Shaping a minibinder for a Micromonospora anti-sigma factor antagonist

A tryptophan sits on a helix of this anti-sigma factor antagonist from Micromonospora, right beside an arginine and near a stretch of nonpolar side chains. The starting design, a 63-residue minibinder with three helices, lies across this surface. Every structure and binding change described here is a computer prediction, not an experimental observation.

The target sequence is: MSVDRSVPLAPVIRVVGDLAYTTAAPLRAEIDRTMGTDPTTLVLDFGGLQFIDSTGLSVIVHAWREAQQRSVRLRLRAVPRFLETILDMTGVTGLLSREPASTEPDGQTPVTA

The starting binder is: PDLEELQEILQELFRQYRRLYRNGSSFEALRHISGKIRRAFRRYIRLEFDDNDDFDFFFDDAD

In silico complex, binder last:
């Protein structure tokens, strides 16, 4: 897991390897820390992800909840096919397609990769 | 079931899905197991996030 803050208002958290029971806590802590910097957008990059379980999925839902409460745009990037299937199967895709209704989007759909 | 029980149920359901998929099982078998996963995950999220109303729409079309 690494964090790219080269665009301070749109940090990127890159998840590599497994996102599961034993590895989910560092990601959750980093999401919380990064949300505390008041970004406009948070990007989760899954290009290096190899495995996810229910604990890992709950961290993605947690990120969505925090983004909603803080009016942060949550974006998923480089989502591998197996993760896309799991997100669809669990209904998380539908959750992520909802944006806060506070302001008009700038013509982009933020939940698509 | 409590949070730990649902976590175990979901782990087993994910394993079953992977086996069925790898074995070339029918779309009906995969759809059946996917329905179980969706329901179990809905319960898991409700317990994990403790009655958060933000998830009500998340579950409206699940069944």
């Amino acid at each position: 897991m690494s964090v790219d803050r080269s665009v301070p208002l749109a940090p990127v958290i890159r998840v590599v390897g497994d996102l599961a029971y034993t590895t989910a806590a560092p990601l959750r802590a980093e999401i919380d820390r990064t949300m505390g910097t008041d970004p406009t957008t948070l990007v989760l990059d899954f290009g290096g992800l190899q495995f996810i379980d229910s604990t890992g999925l709950s961290v993605i839902v947690h990120a969505w909840r925090e983004a909603q409460q803080r009016s942060v745009r949550l974006r998923l990037r480089a989502v591998p096919r197996f993760l896309e299937t799991i997100l669809d199967m669990t209904g998380v895709t539908g959750l992520l397609s909802r944006e806060p209704a506070s302001t008009e989007p700038d013509g982009q759909t933020p939940v698509t990769a | 079931p409590d949070l730990e029980e649902l976590q175990e149920i979901l782990q087993e359901l994910f394993r079953q899905y992977r086996r069925l998929y790898r074995n070339g099982s029918s779309f009906e078998a995969l759809r059946h197991i996917s329905g179980k996963i969706r329901r179990a995950f809905r319960r898991y999220i409700r317990l994990e996030f403790d009655d958060n109303d933000d998830f009500d729409f998340f579950f409206d079309d699940a069944d």

Each trial mutates the current lead, initially the starting design, and is compared with it.

Does I33V, at a binder helix 2 position with no steady target contact, compromise recognition? No, predicted recognition is essentially unaffected. Valine makes no lasting contact either, so the missing methyl group probably matters little. The current lead stays.

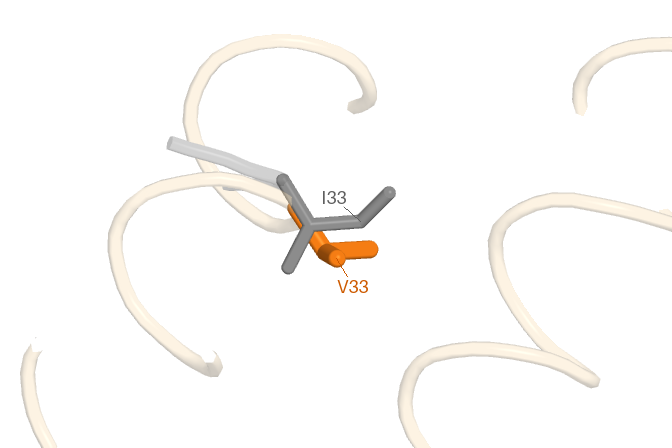
I33V, with no target residue near enough to draw; close-ups show old side chains in gray, new ones in orange and target residues in blue. Here and below, any dashes link polar atoms that lie close in one sampled model; only those that persist from model to model count as bonds in the text.

Are Q7L, I45V and D54E together likely to make the binder stickier? Gln7 in helix 1 hydrogen-bonds to the target's Thr55, Ile45 in helix 2 rests on its Ser58 and Val61, and Asp54 in helix 3 lies against its Trp64. No, the variant is predicted to be less sticky and is dropped. It has no reliable pose, though leucine cannot keep that hydrogen bond and valine may leave a gap.

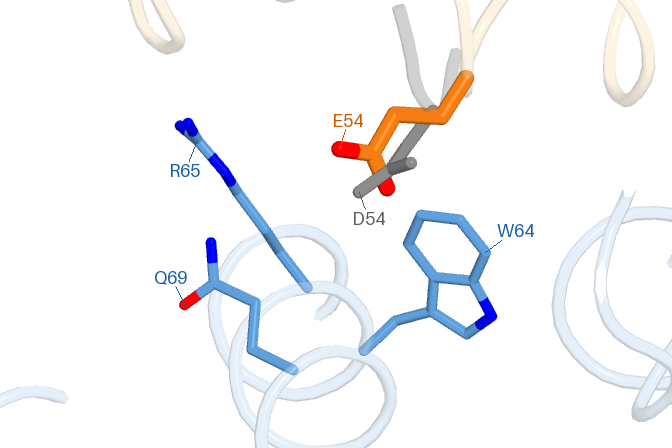
D54E with target residues Trp64, Arg65 and Gln69.

Is a variant with only D54E, lengthening the acid beside the target's Trp64, worse at binding? No, the two are predicted to be comparable, and the current lead stays. Glu54 keeps the Trp64 contact and adds a salt bridge to the target's Arg65, perhaps too exposed to pay off. The previous loss therefore probably involves Q7L, I45V or both.

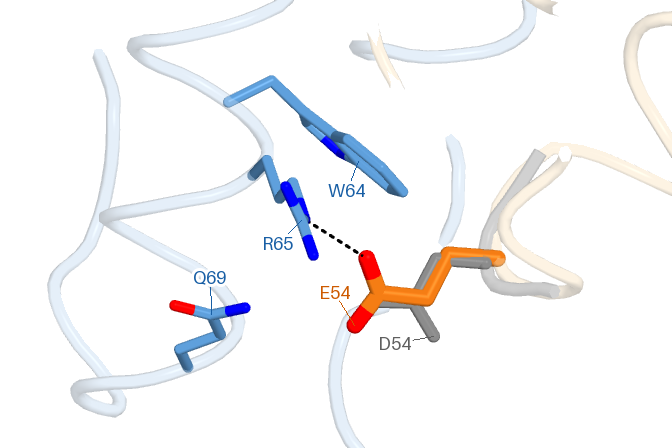
D54E near the target's Trp64, Arg65 and Gln69.

Is Y17W, at a helix 1 residue that leans on the target's Met89, harmful or helpful? Helpful, the prediction says, and it enters the current lead. Trp17 keeps Met89 and also reaches the target's Thr85 and Ile86. The larger ring likely covers more of this mostly nonpolar helix face.

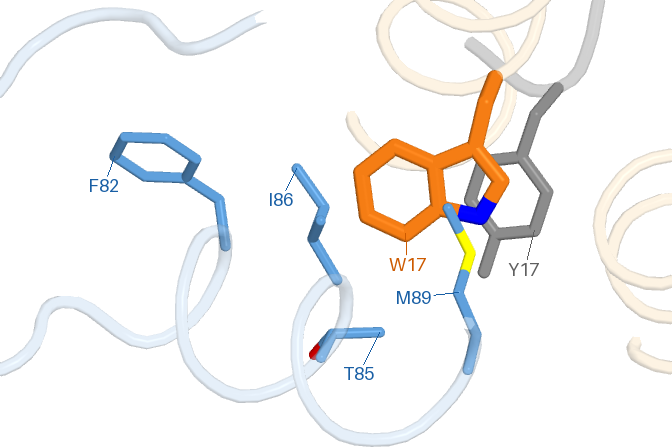
Y17W with the target's Phe82, Thr85, Ile86 and Met89.

Do R18M, S34A and R39H compromise recognition? Arg18 in helix 1 touches the target's Phe51, while in helix 2 Ser34 touches its Met89 and Arg39 has no steady partner. No, computed recognition is about the same, and none is kept. Met18 adds the target's Phe82, Ala34 retains Met89, and His39 stays unengaged. Elsewhere, contacts form and break around the target's Phe82, Met89 and Thr90, possibly cancelling out.

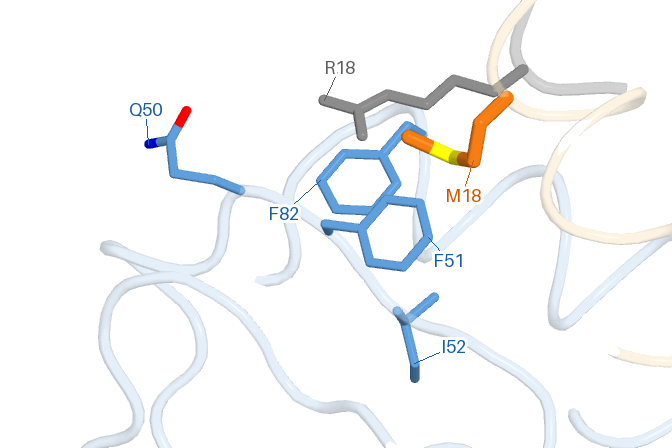
R18M with the target's Gln50, Phe51, Ile52 and Phe82.

Are L10Q, F41I and F49L likely to make the binder stickier? Leu10 in helix 1 meets the target's Ser54. Phe41 in helix 2 covers its Ser54, Leu57, Val61, Thr90 and Val92, and Phe49, in a loop, covers its Val61, His62 and Arg65. No, predicted binding is far weaker, and the set is discarded. No dependable pose emerges. Shrinking both rings plausibly hollows out the interface, but no mutation can be singled out.

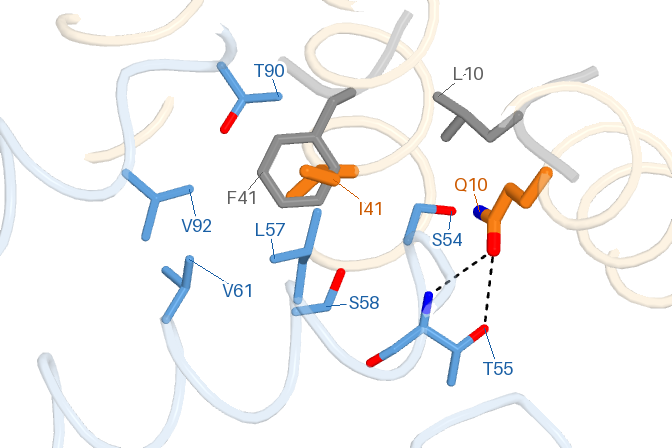
F41I and L10Q with target residues including Ser54, Leu57, Val61 and Val92.

Is the I45D variant, which changes the binder residue resting on the target's Ser58 and Val61, worse at binding? Yes, far worse in the model, so Ile45 stays. The variant cannot be placed with confidence. Burying a charge against valine is probably costly, and aspartate also suits helices poorly.

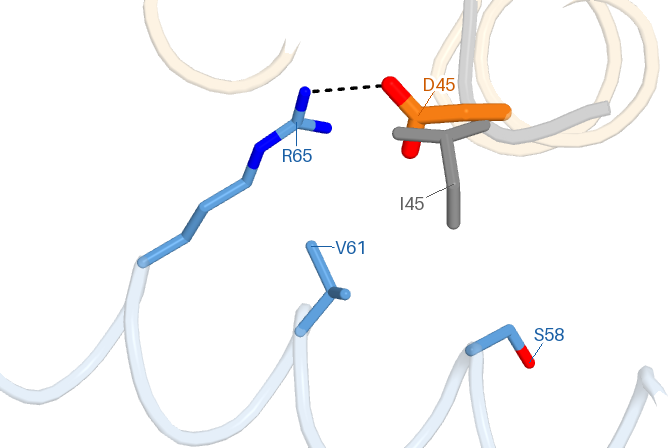
I45D with the target's Ser58, Val61 and Arg65.

Are F14Y, F49Y and F57R harmful or helpful? Phe14 in helix 1 sits on the target's Asp53, Ser54, Leu57 and Ile86, Phe49 on its Val61, His62 and Arg65, and Phe57 in helix 3 on its Trp64, Leu95 and Arg98. Very harmful, by prediction, and all are dropped. The pose is uncertain, but each mutation adds polarity to a packed position, and the binder's Arg57 might repel the target's Arg98.

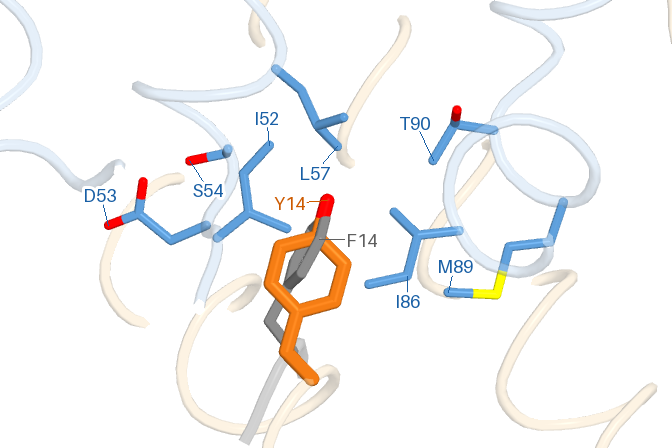
F14Y with target residues including Asp53, Ser54, Leu57 and Ile86.

Does F14Y alone, on the ring touching the target's Asp53, Ser54, Leu57 and Ile86, compromise recognition? Yes, predicted recognition suffers, though less than with the triple mutation, and Phe14 stays. Tyr14 loses Ile86, and the binder's Trp17 and Tyr21 slip off the target's Ile86 and Phe82, respectively. The hydroxyl seems to disturb a snug fit, despite a new hydrogen bond from the binder's Glu48 to the target's Ser58.

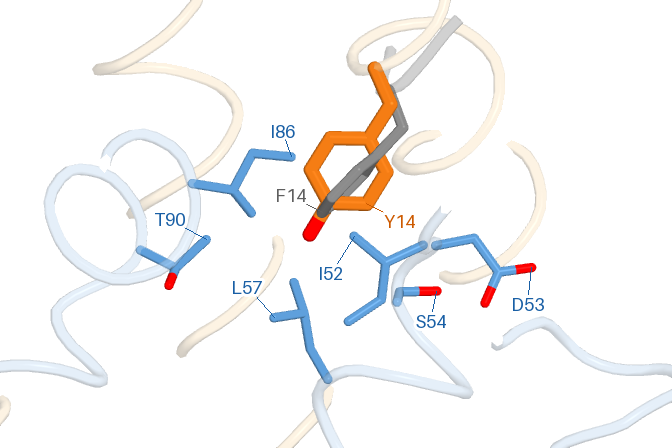
F14Y beside the target's Ile52, Asp53, Ser54, Leu57, Ile86 and Thr90.

Are I45T and F55H likely to make the binder stickier? Ile45 contacts the target's Ser58 and Val61, and Phe55 in helix 3 contacts its Val61, Trp64, Arg65 and Leu95. No, the model expects it to be less sticky, and neither is kept. There is no trustworthy pose, but both bring polar atoms toward Val61, which likely prefers hydrocarbon neighbors.

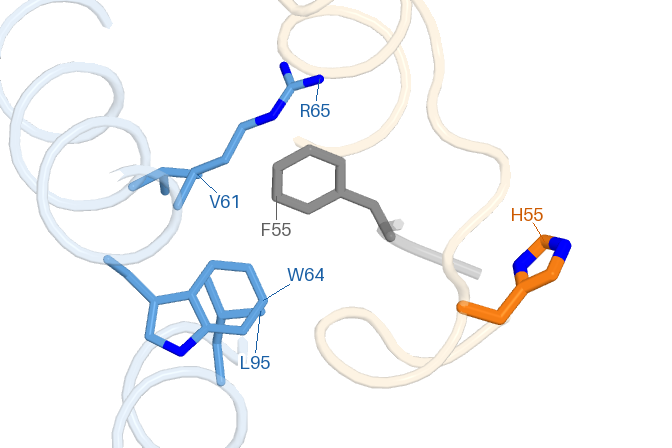
F55H, laid onto the earlier design's pose, with the target's Val61, Trp64, Arg65 and Leu95.

Is the N52D variant, altered at a binder loop residue with no steady contact in the current lead, worse at binding? No, they are comparable in the prediction, and the current lead stands. Asp52 forms a salt bridge with the target's Arg65, while the binder's Phe58 loses the target's Val92. These changes may offset each other.

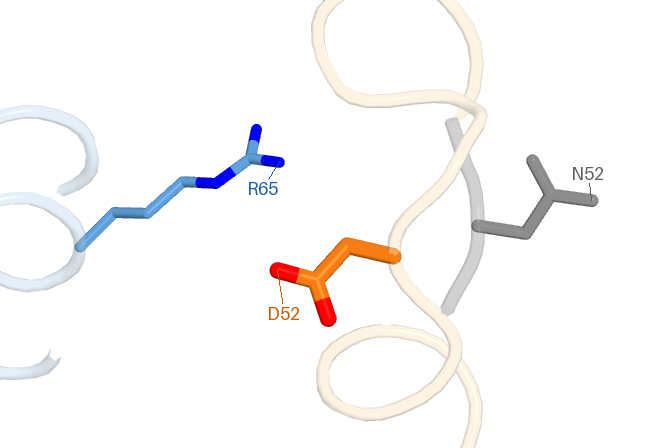
N52D with the target's Arg65.

Are I37R, R38M and E48R, all in helix 2, harmful or helpful? Ile37 touches the target's Met89, Arg38 grazes its Asp88 through Gly91, and Glu48 forms a salt bridge with its Arg28. Severely harmful, according to the model, and the set is dropped. No convincing pose is found. Placing a charge against Met89 and turning a salt bridge into a repulsion are both plausible causes.

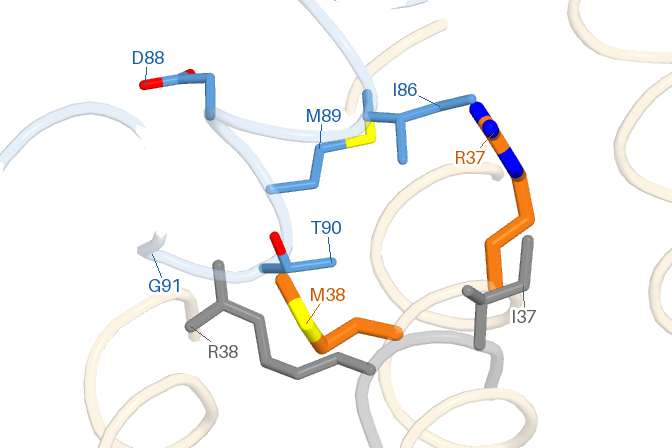
R38M and I37R with target residues including Asp88, Met89, Thr90 and Gly91.

Do F14H and F49V compromise recognition? Phe14 lies on the target's Asp53, Ser54, Leu57 and Ile86, and Phe49 on its Val61, His62 and Arg65. Yes, computed recognition falls, so both phenylalanines remain. His14 hydrogen-bonds to the target's Ile52 backbone and to Ser54 but gives up Leu57 and Ile86, while Val49 only brushes Arg65. The new bonds apparently cannot repay the pair's lost packing.

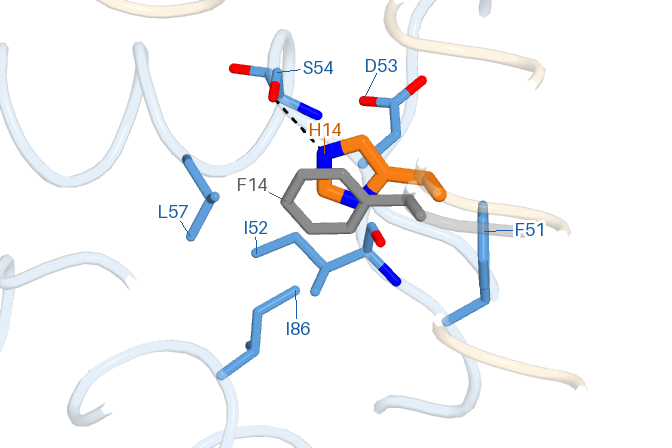
F14H with target residues including Ile52, Ser54, Leu57 and Ile86.

Are R18H and N52D likely to make the binder stickier? Arg18 touches the target's Phe51, and Asn52 has no steady partner. Yes, it is predicted to be stickier, and both join the current lead. His18 nestles against the target's Phe51 and Phe82 and hydrogen-bonds to its Ile52 backbone. Asp52 pairs with the target's Arg65, and the binder's Trp17 gains Phe82, although some packing on the target's Val61 and Trp64 is lost. Since N52D alone changed little, histidine probably drives the gain, perhaps with help from the aspartate.

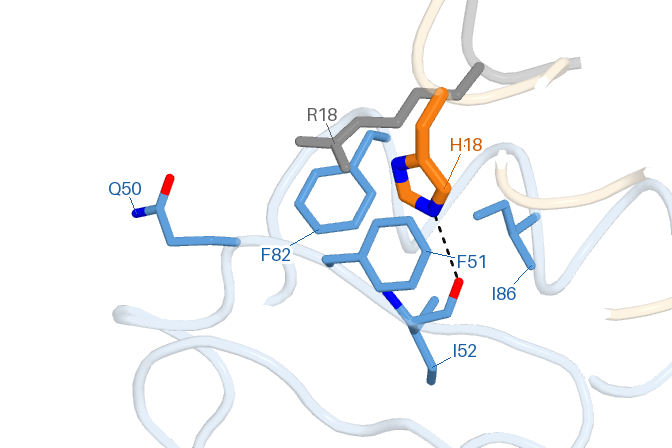
R18H with the target's Gln50, Phe51, Ile52, Phe82 and Ile86.

Is the F58Y variant, changing a helix 3 ring that rests on the target's Gly91 and Leu95, worse at binding? No, predicted binding is comparable, and Phe58 stays. Tyr58 merely skims the target's Arg98, and the binder's Asp52 salt bridge and Phe55 contact with the target's Trp64 disappear. The contacts do not explain why this costs so little.

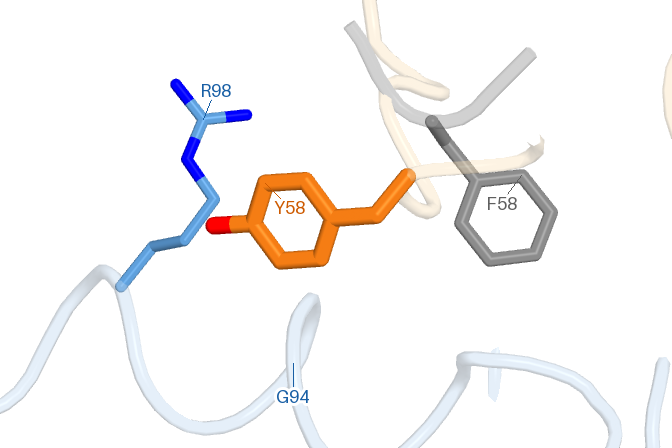
F58Y, with the old binder laid onto the new pose, beside the target's Gly94 and Arg98.

Are Q11R, D54E and F55I harmful or helpful? Gln11 in helix 1 grazes the target's Tyr21 and Asp53, Asp54 now has no steady contact, and Phe55 sits on the target's Val61, Trp64 and Leu95. Helpful, in the model, and all are carried forward. Arg11 remains peripheral, while Glu54 lies against Trp64 and forms a salt bridge with the target's Arg98. Ile55 keeps Val61 and Trp64 but trades Leu95 for Arg65, and the binder's Ile45 regains Val61. Helix 3 may be seated better, though no single mutation can claim the credit.

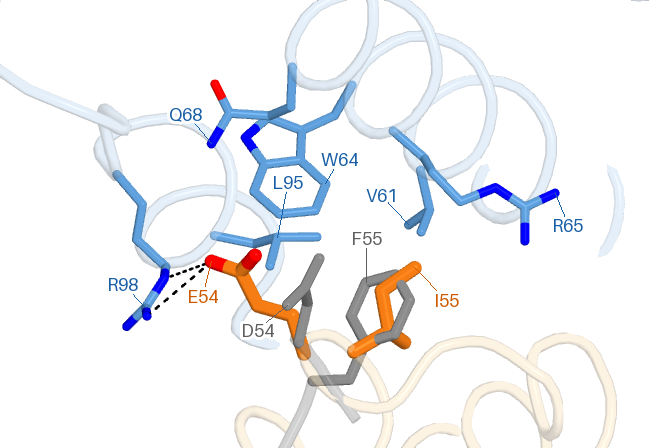
F55I and D54E with target residues including Val61, Trp64, Arg65 and Arg98.

That variant is the best overall, carrying Q11R, Y17W, R18H, N52D, D54E and F55I. It has a confidently modelled interface and is predicted to bind far better than the starting design.

Its sequence is: PDLEELQEILRELFRQWHRLYRNGSSFEALRHISGKIRRAFRRYIRLEFDDDDEIDFFFDDAD

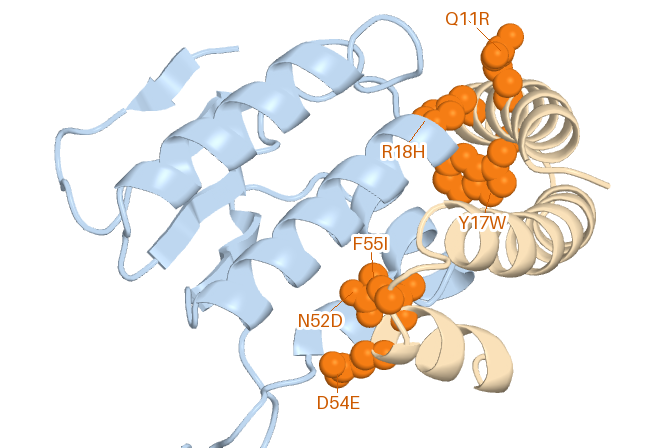
The final complex, with the target in pale blue, the binder in pale orange and side chains that differ from the start as orange spheres.

The predictions favor a binder that covers this target's nonpolar surface closely. In binder helix 1, that means phenylalanine at 14 against the target's Leu57 and Ile86, tryptophan at 17 across its Phe82 to Met89 face, and probably histidine at 18 for packing plus a backbone hydrogen bond. Binder positions 45 and 55 appear to need nonpolar side chains such as isoleucine beside the target's Val61. Phenylalanines at binder positions 41 and 49 look worth keeping, though they were only changed alongside other residues.

Acids at binder positions 52 and 54 complement the target's Arg65 and Arg98, but neither improved predicted binding alone. The predictions argue against a charge at binder position 45 or a hydroxyl at 14 and, less certainly, against smaller or more polar residues across the central patch or a positive charge facing the target's Arg28.